# A nanobody against a viral HIRAN domain protein

The target is a putative HIRAN domain containing protein from a viral metagenome, possibly a single domain of it. Its site consists mostly of strands and loops, with both charged and nonpolar side chains.

Target sequence: MVEERKALYEFHVAGVQHHKLHTCIEEIKVGDILTLTSEPTNRFDPNAVRVEFESINQDSGIMLGYVPAAKGDYSTKVSAAMMTRRLRCEVLELNPEAKTWEQLKVGIFDEDEVPPGN

The binder is a 123-residue nanobody, numbered sequentially rather than by an antibody scheme.

Starting sequence: QVQLVESGGGLVQAGGSLRLSCAASGRTSSLYAMGWFRQAPGKERESVAAILLVTGDTHYADSVKGRFTISRDNSKNTVYLQMNSLKPEDTAVYYCAAANSTNFTDEESYKYWGQGTQVTVSS

Here is the predicted structure of the unmutated complex.
């Protein structure tokens, strides 16, 4: 039996209405892997983590939003885990017609349980 | 940003074998899955085989199970398709594709595509 993977965290990406999710939402599919990038220079949250999409049409990632800092304390948890582990950020749900705080749900998985590449 | 180059196609008699290779270059560190698709003249493109690069999990079309084997060499960013017991109905252009997604059985997940290599199986 293939062991089911269990996310360390699940949450909706924060602030998507202020960034570029709307430019690429039709390109994103459930199962797509997004890039997490620490933003320690963020004046409002030193634990901020950017969530970015790698489009085939661009050389750099498209900013989608942030790991949420509010209830659940996910920005702190994710930024800390990134220091010691390899993480995978995977699209779990994509709801373009939902309210902005419900449009993009992701799971954070620990890749150290499943080593990258052979 | 990611380029895929297929090789190994050609003409072979029914019952014969071919091995296709697909080398990935560019920003390959984000690739999570690779696969082979094929398109015969006048038909829709169809999935043949796919593999998750991290876990090695594979998927095959029913029409090729037991005859085709997909494998990977992550040190070379290359996947292979070993095609045995070839039949005339395997004649098609074979495309390598890659995805940054765990959903490796869905063609829509594959965003990077090679130019294709012709496989012709004569009776």
């Amino acid at each position: 039996m293939v062991e089911e993977r269990k996310a360390l965290y699940e949450f909706h990406v924060a602030g998507v209405q202020h960034h570029k999710l709307h430019t690429c939402i039709e390109e994103i599919k459930v199962g797509d892997i997004l890039t997490l990038t620490s933003e320690p220079t963020n004046r409002f949250d030193p634990n901020a983590v950017r969530v970015e999409f790698e489009s085939i049409n661009q050389d750099s990632g498209i900013m989608l939003g942030y790991v949420p800092a509010a209830k659940g304390d996910y920005s702190t948890k994710v930024s800390a885990a990134m220091m010691t582990r390899r993480l995978r950020c995977e699209v779990l749900e994509l709801n373009p017609e939902a309210k902005t705080w419900e449009q993009l749900k992701v799971g954070i998985f620990d890749e150290d349980e499943v080593p990258p590449g052979n | 940003q990611v380029q895929l180059v297929e090789s190994g196609g050609g003409l072979v008699q029914a019952g014969g074998s071919l091995r296709l290779s697909c080398a990935a270059s560019g920003r390959t560190s984000s690739l999570y899955a690779m696969g082979w698709f094929r398109q015969a003249p006048g038909k829709e493109r169809e999935s043949v085989a796919a593999i998750l690069l991290v876990t090695g999990d594979t998927h095959y079309a029913d029409s090729v199970k037991g005859r085709f084997t997909i494998s990977r060499d992550n040190s070379k960013n290359t996947v292979y398709l070993q095609m045995n017991s070839l039949k005339p109905e395997d004649t098609a252009v074979y495309y390598c594709a890659a995805a940054n997604s765990t959903n490796f059985t869905d063609e829509e997940s594959y965003k990077y595509w090679g130019q294709g290599t012709q496989v012709t199986v004569s009776s």

Every structure and binding effect described here is a computed prediction, not a measurement. Each mutant is made from, and compared with, the baseline, meaning the best design so far.

## CDR1 and its neighboring loops

Is serine 30 to arginine, in CDR1, a gain-of-affinity swap?

Yes, predicted affinity improves. Ser30 only grazes the target's Glu54, whereas arginine lies against it and forms a salt bridge. The added reach and positive charge probably explain the gain. Arg30 joins the baseline.

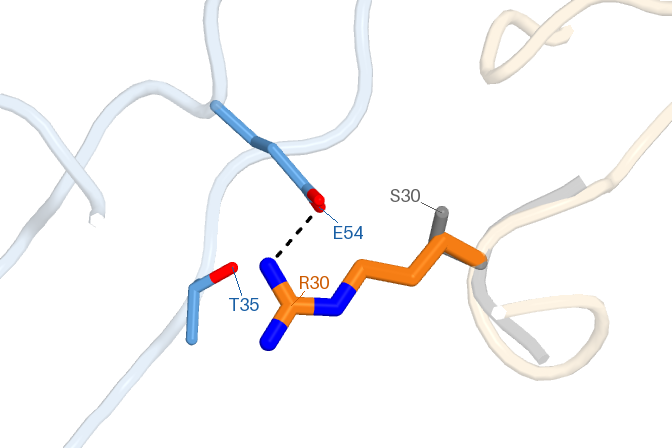
Serine 30 to arginine, with the old side chain gray, the new one orange, and target Thr35 and Glu54 blue. These views use one predicted model apiece and draw its polar contacts as dashes; the text goes by what most predictions agree on, which may be fewer bonds.

Can a mutant with arginine 30 to serine and, in CDR2, leucine 52 to phenylalanine out-bind the baseline?

No, it is predicted to fall short. The salt bridge and packing with target Glu54 give way to a hydrogen bond. Leu52 only skims target Val2, and Phe52 finds no lasting partner here, although the binder's Thr55 now meets target Val114. The lost bridge is a plausible cause, but the swaps come together.

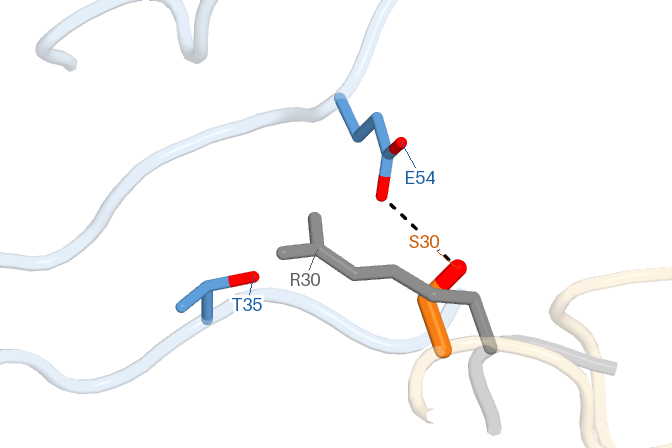
Arginine 30 to serine, beside target Thr35 and Glu54.

Does tyrosine 32 to tryptophan, in CDR1, reduce affinity?

Yes, predicted affinity drops sharply. Tyr32 rests on target Ile33, Arg88 and Glu111 and hydrogen-bonds to the charged pair. The mutant cannot be placed reliably on the target. Tryptophan is bulkier and lacks the hydroxyl, a change this baseline may not accommodate.

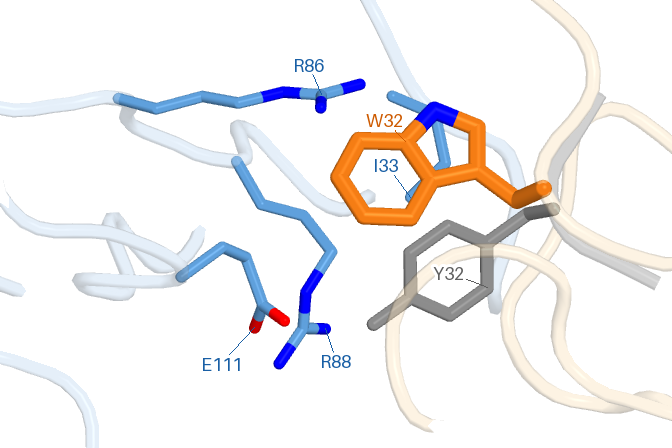
Tyrosine 32 to tryptophan, among target Ile33, Arg86, Arg88 and Glu111.

In CDR3, is asparagine 100 to methionine with threonine 102 to glutamine a gain, a loss or neutral?

It is a large predicted loss. Asn100 and Thr102 make backbone-to-backbone hydrogen bonds with target Ile33 and Gly31, respectively. Thr102 also touches target Arg88 and Glu90, hydrogen-bonding to the latter. No dependable complex emerges for the mutant; either longer side chain might disturb this close fit along the strand.

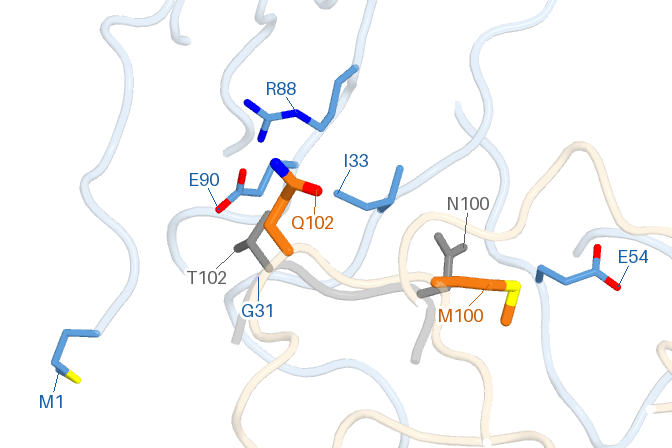
Threonine 102 to glutamine and asparagine 100 to methionine, near target Gly31, Ile33, Glu54, Arg88 and Glu90.

How would arginine 27 to isoleucine, in CDR1, change the interaction?

It would be expected to weaken it. Arg27 forms a salt bridge with target Glu54 and a hydrogen bond to the backbone of target Asp59. Isoleucine's short, nonpolar side chain can make neither and finds no steady alternative, which likely explains the loss.

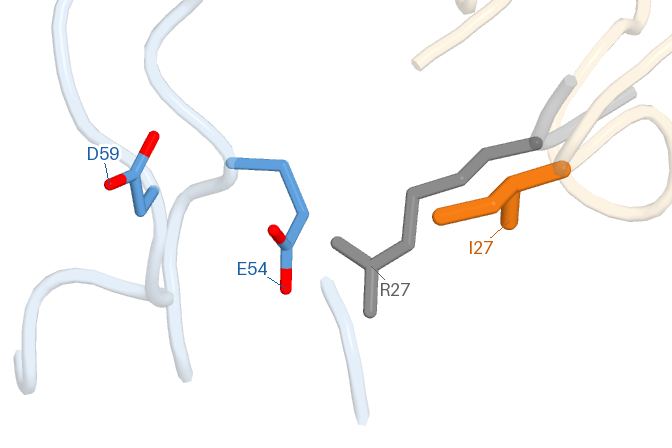
Arginine 27 to isoleucine, beside target Glu54 and Asp59.

## The surface around target Ile33

Should leucine 52 to phenylalanine with threonine 102 to isoleucine count as a gain of binding?

Yes, predicted binding improves, and both swaps enter the baseline. Where Leu52 hardly reaches the target, Phe52 settles against its Ile33 and Pro115. Ile102 gives up threonine's hydrogen bond to target Glu90 but keeps the backbone bond, and its packing extends beyond target Arg88 and Glu90 to Gly31, Ile33, Pro115 and Pro116.

The binder also shifts: Val54 meets target Glu111 and Asp112, Asn103 bonds to the backbone of target Val30, and Arg30 loses its salt bridge. Burying more nonpolar surface probably helps, though neither swap can take sole credit.

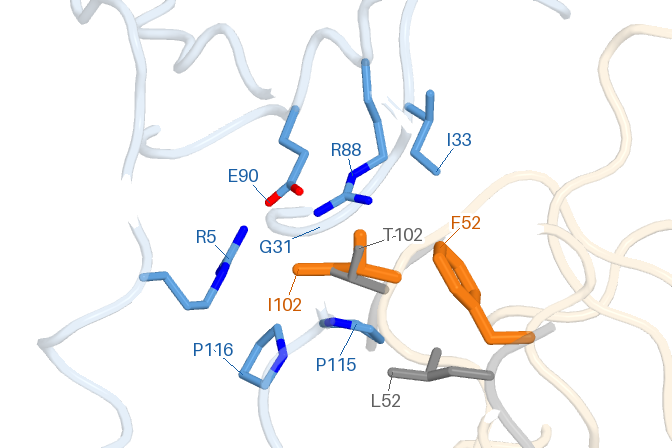
Threonine 102 to isoleucine and leucine 52 to phenylalanine, near target Gly31, Ile33, Arg88, Glu90, Pro115 and Pro116.

Does pairing arginine 27 to asparagine with tyrosine 32 to glutamate bring a gain in affinity?

No, computed affinity falls steeply, and the mutant has no trustworthy bound structure. Asparagine cannot replace Arg27's salt bridge to target Glu54. Glutamate removes the ring that covers target Ile33 and would put negative charge near target Glu111. Either swap could be responsible.

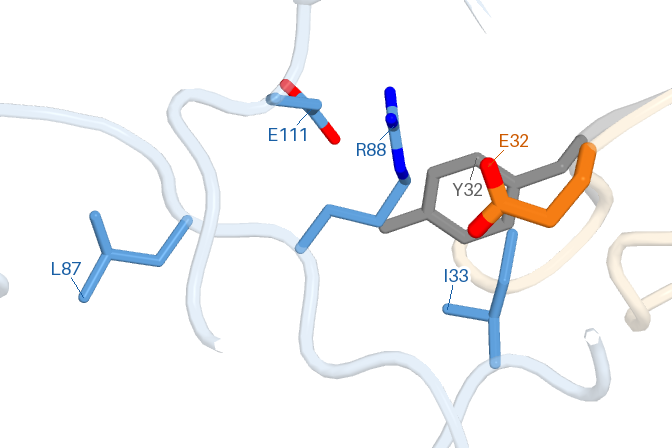
Tyrosine 32 to glutamate, laid onto the baseline's pose near target Ile33, Leu87, Arg88 and Glu111.

Can tyrosine 32 to arginine with asparagine 100 to glutamine out-bind the baseline?

No, it is predicted to fall far short. Arg32 still touches target Ile33 and forms a salt bridge with Glu111, but loses contact with target Arg88, whose like charge may repel it. Gln100 keeps the backbone bond and leans on target Glu54. These reasonable-looking contacts do not explain so large a loss.

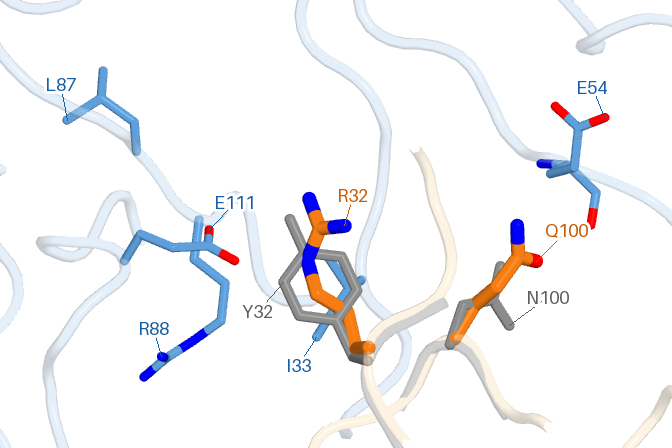
Tyrosine 32 to arginine and asparagine 100 to glutamine, among target Ile33, Glu54, Arg88 and Glu111.

Does tyrosine 32 to leucine reduce affinity?

Yes, the modelled reduction is large. Leucine keeps target Ile33 but loses Arg88 and Glu111. The binder's Val54 also leaves target Glu111 and Asp112, and Ile102 leaves target Ile33, although Arg30 regains its bridge to target Glu54. A smaller nonpolar side chain apparently cannot span the surface that the ring covers.

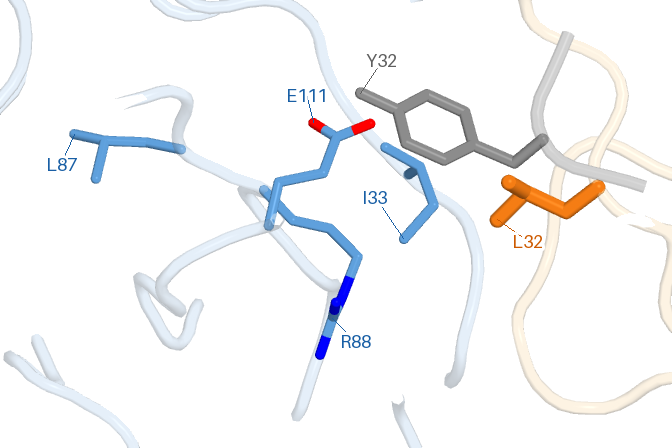
Tyrosine 32 to leucine, among target Ile33, Leu87, Arg88 and Glu111.

## CDR3 along the target strand

Is isoleucine 102 to glutamate a gain, a loss or neutral?

It is a heavy predicted loss, with no convincing placement for the mutant. Ile102 sits among target Ile33, Pro115 and Pro116 and next to Glu90. A carboxylate there would probably be costly to bury, and would face a like charge.

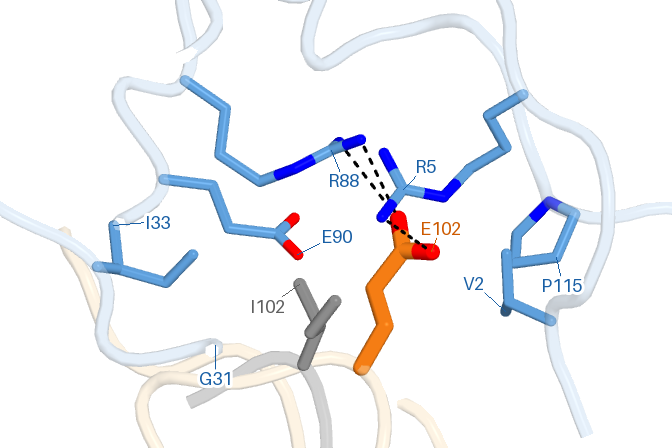
Isoleucine 102 to glutamate, near target Gly31, Ile33, Arg88, Glu90 and Pro115.

How would arginine 30 to aspartate with asparagine 100 to isoleucine change the interaction?

It is expected to weaken it greatly. In the baseline, Arg30 hydrogen-bonds to target Thr35 and lies against Glu54, while Asn100 pairs with the backbone of target Ile33. The mutant's position is uncertain. Aspartate might repel that glutamate, or branched isoleucine might crowd the backbone pairing.

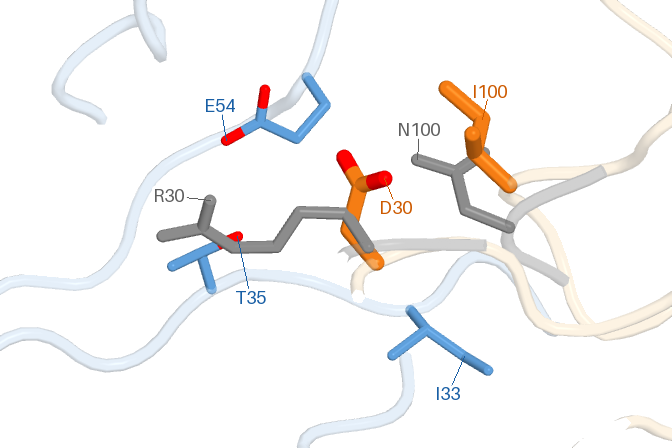
Asparagine 100 to isoleucine and arginine 30 to aspartate, laid onto the baseline's pose near target Ile33, Thr35 and Glu54.

Should arginine 30 to serine with asparagine 100 to threonine be considered a gain of binding?

No, predicted binding is far weaker, again without a reliable complex. Serine lacks arginine's reach across target Thr35 and Glu54, though earlier designs do dock with Ser30. Suspicion therefore leans toward threonine, which also branches close to the backbone, but neither swap is isolated here.

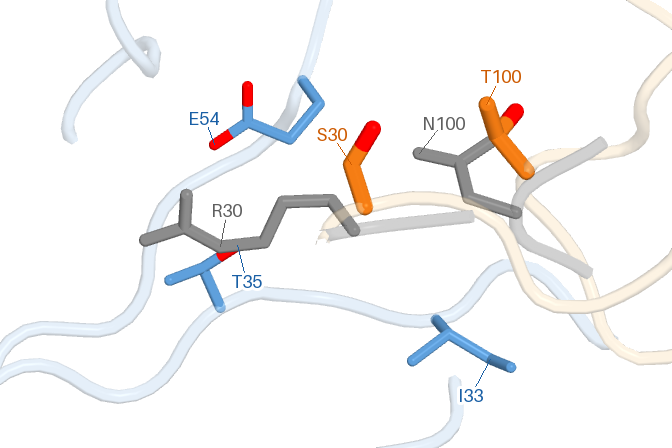
Asparagine 100 to threonine and arginine 30 to serine, laid onto the baseline's pose near target Ile33, Thr35 and Glu54.

Is threonine 58 to alanine, in CDR2, with serine 101 to glycine a gain-of-affinity pair?

No, computed affinity is much lower, and no clear binding arrangement appears. Ser101 hydrogen-bonds to the backbone of target Gly31, while Thr58 has no stable target contact. Glycine removes the hydroxyl and may loosen CDR3, though an indirect effect of Ala58 remains possible.

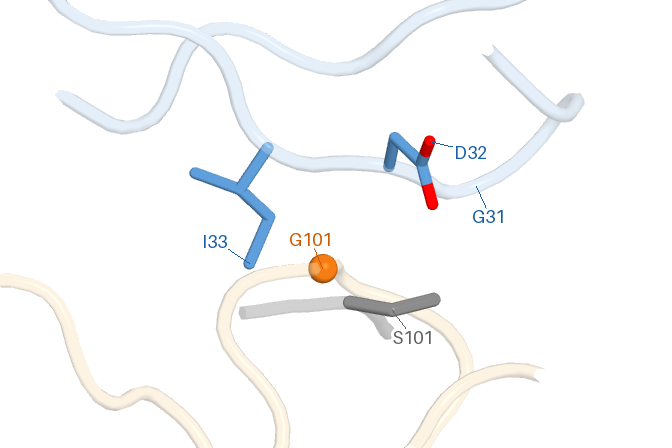
Serine 101 to glycine, laid onto the baseline's pose beside target Gly31, Asp32 and Ile33.

## Across CDR1 and CDR3

Can tyrosine 32 to tryptophan with alanine 98 to arginine, in CDR3, out-bind the baseline?

Yes, by a wide predicted margin, and both swaps are carried forward. Trp32 loses the hydrogen bond to target Glu111 but still covers Ile33, Arg88 and Glu111. Ala98 has no steady partner, whereas Arg98 forms a salt bridge with target Glu54. The binder's Asn100 and Tyr112 now engage that glutamate too, Arg27 loses its bridge to it, and Arg30 bridges to target Glu111.

Tryptophan alone fares badly in an earlier baseline, so its fit here may depend on Arg98, on Phe52 and Ile102, or on all of them.

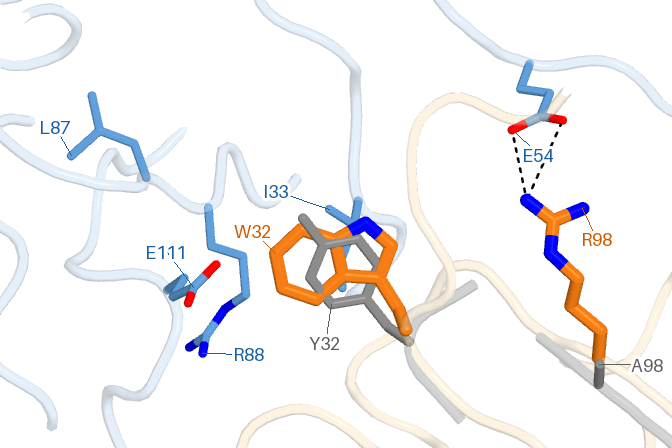
Tyrosine 32 to tryptophan and alanine 98 to arginine, among target Ile33, Glu54, Arg88 and Glu111.

Does isoleucine 102 to aspartate reduce affinity?

Yes, predicted affinity falls greatly, and the mutant cannot be docked with confidence. Like glutamate, aspartate probably sacrifices nonpolar packing against target Ile33, Pro115 and Pro116 while bringing negative charge close to Glu90.

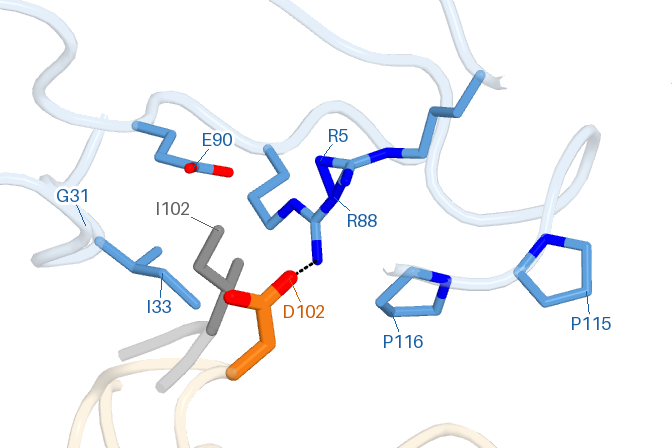
Isoleucine 102 to aspartate, near target Gly31, Ile33, Arg88, Glu90, Pro115 and Pro116.

Is threonine 28 to lysine, in CDR1, with threonine 105 to glutamine, in CDR3, a gain, a loss or neutral?

It is predicted to be about neutral, so the baseline stays. Neither threonine holds on to the target. Lys28 merely brushes target Asp59 and Gln105 finds no lasting contact, suggesting that both positions are peripheral.

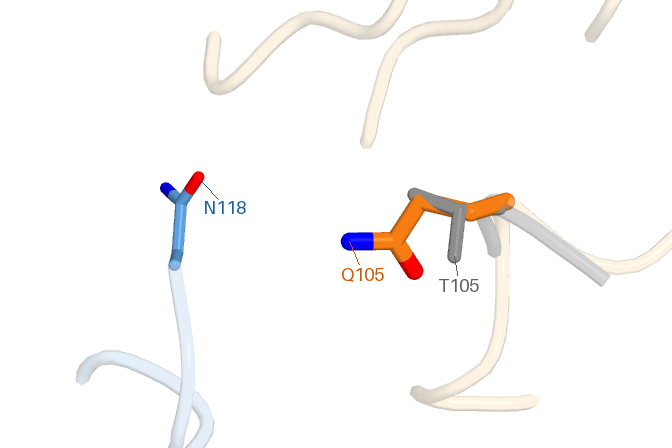
Threonine 105 to glutamine, shown with target Asn118.

## The whole interface

The best design carries Arg30, Trp32, Phe52, Arg98 and Ile102. It is predicted to bind far better than the start, with a confidently modelled interface, although Arg30 lies near the like-charged target Arg86.

Final sequence: QVQLVESGGGLVQAGGSLRLSCAASGRTSRLWAMGWFRQAPGKERESVAAIFLVTGDTHYADSVKGRFTISRDNSKNTVYLQMNSLKPEDTAVYYCARANSINFTDEESYKYWGQGTQVTVSS

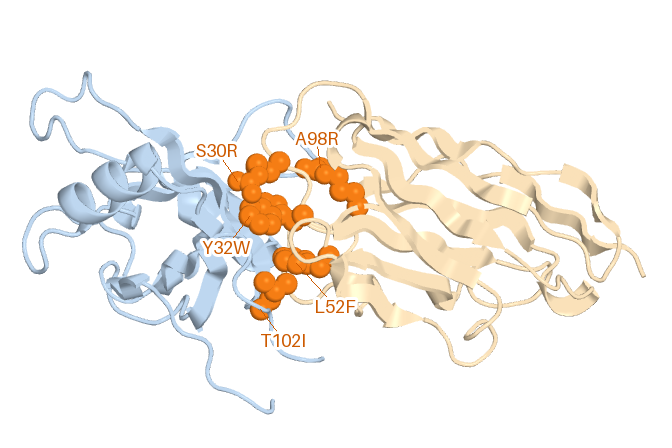
The final complex, with the target pale blue, the binder pale orange, and side chains that differ from the start as orange spheres.

The predictions favor a CDR3 whose residues 100 to 103 hydrogen-bond to the target backbone at Val30, Gly31 and Ile33, with Asn100 and Ser101 retained. Around target Ile33, they favor an aromatic ring at binder position 32, with the choice of ring depending on context, and the nonpolar pair Phe52 and Ile102 reaching target Pro115. They also favor arginines facing the target's acids, here Arg98 at Glu54 and Arg30 at Glu111.

They disfavor acidic side chains at binder position 102, the nonaromatic replacements tried at 32, and removing Arg27 while it bridges to target Glu54. Swaps at 100 and 101 also look risky, although each is tested only alongside another change.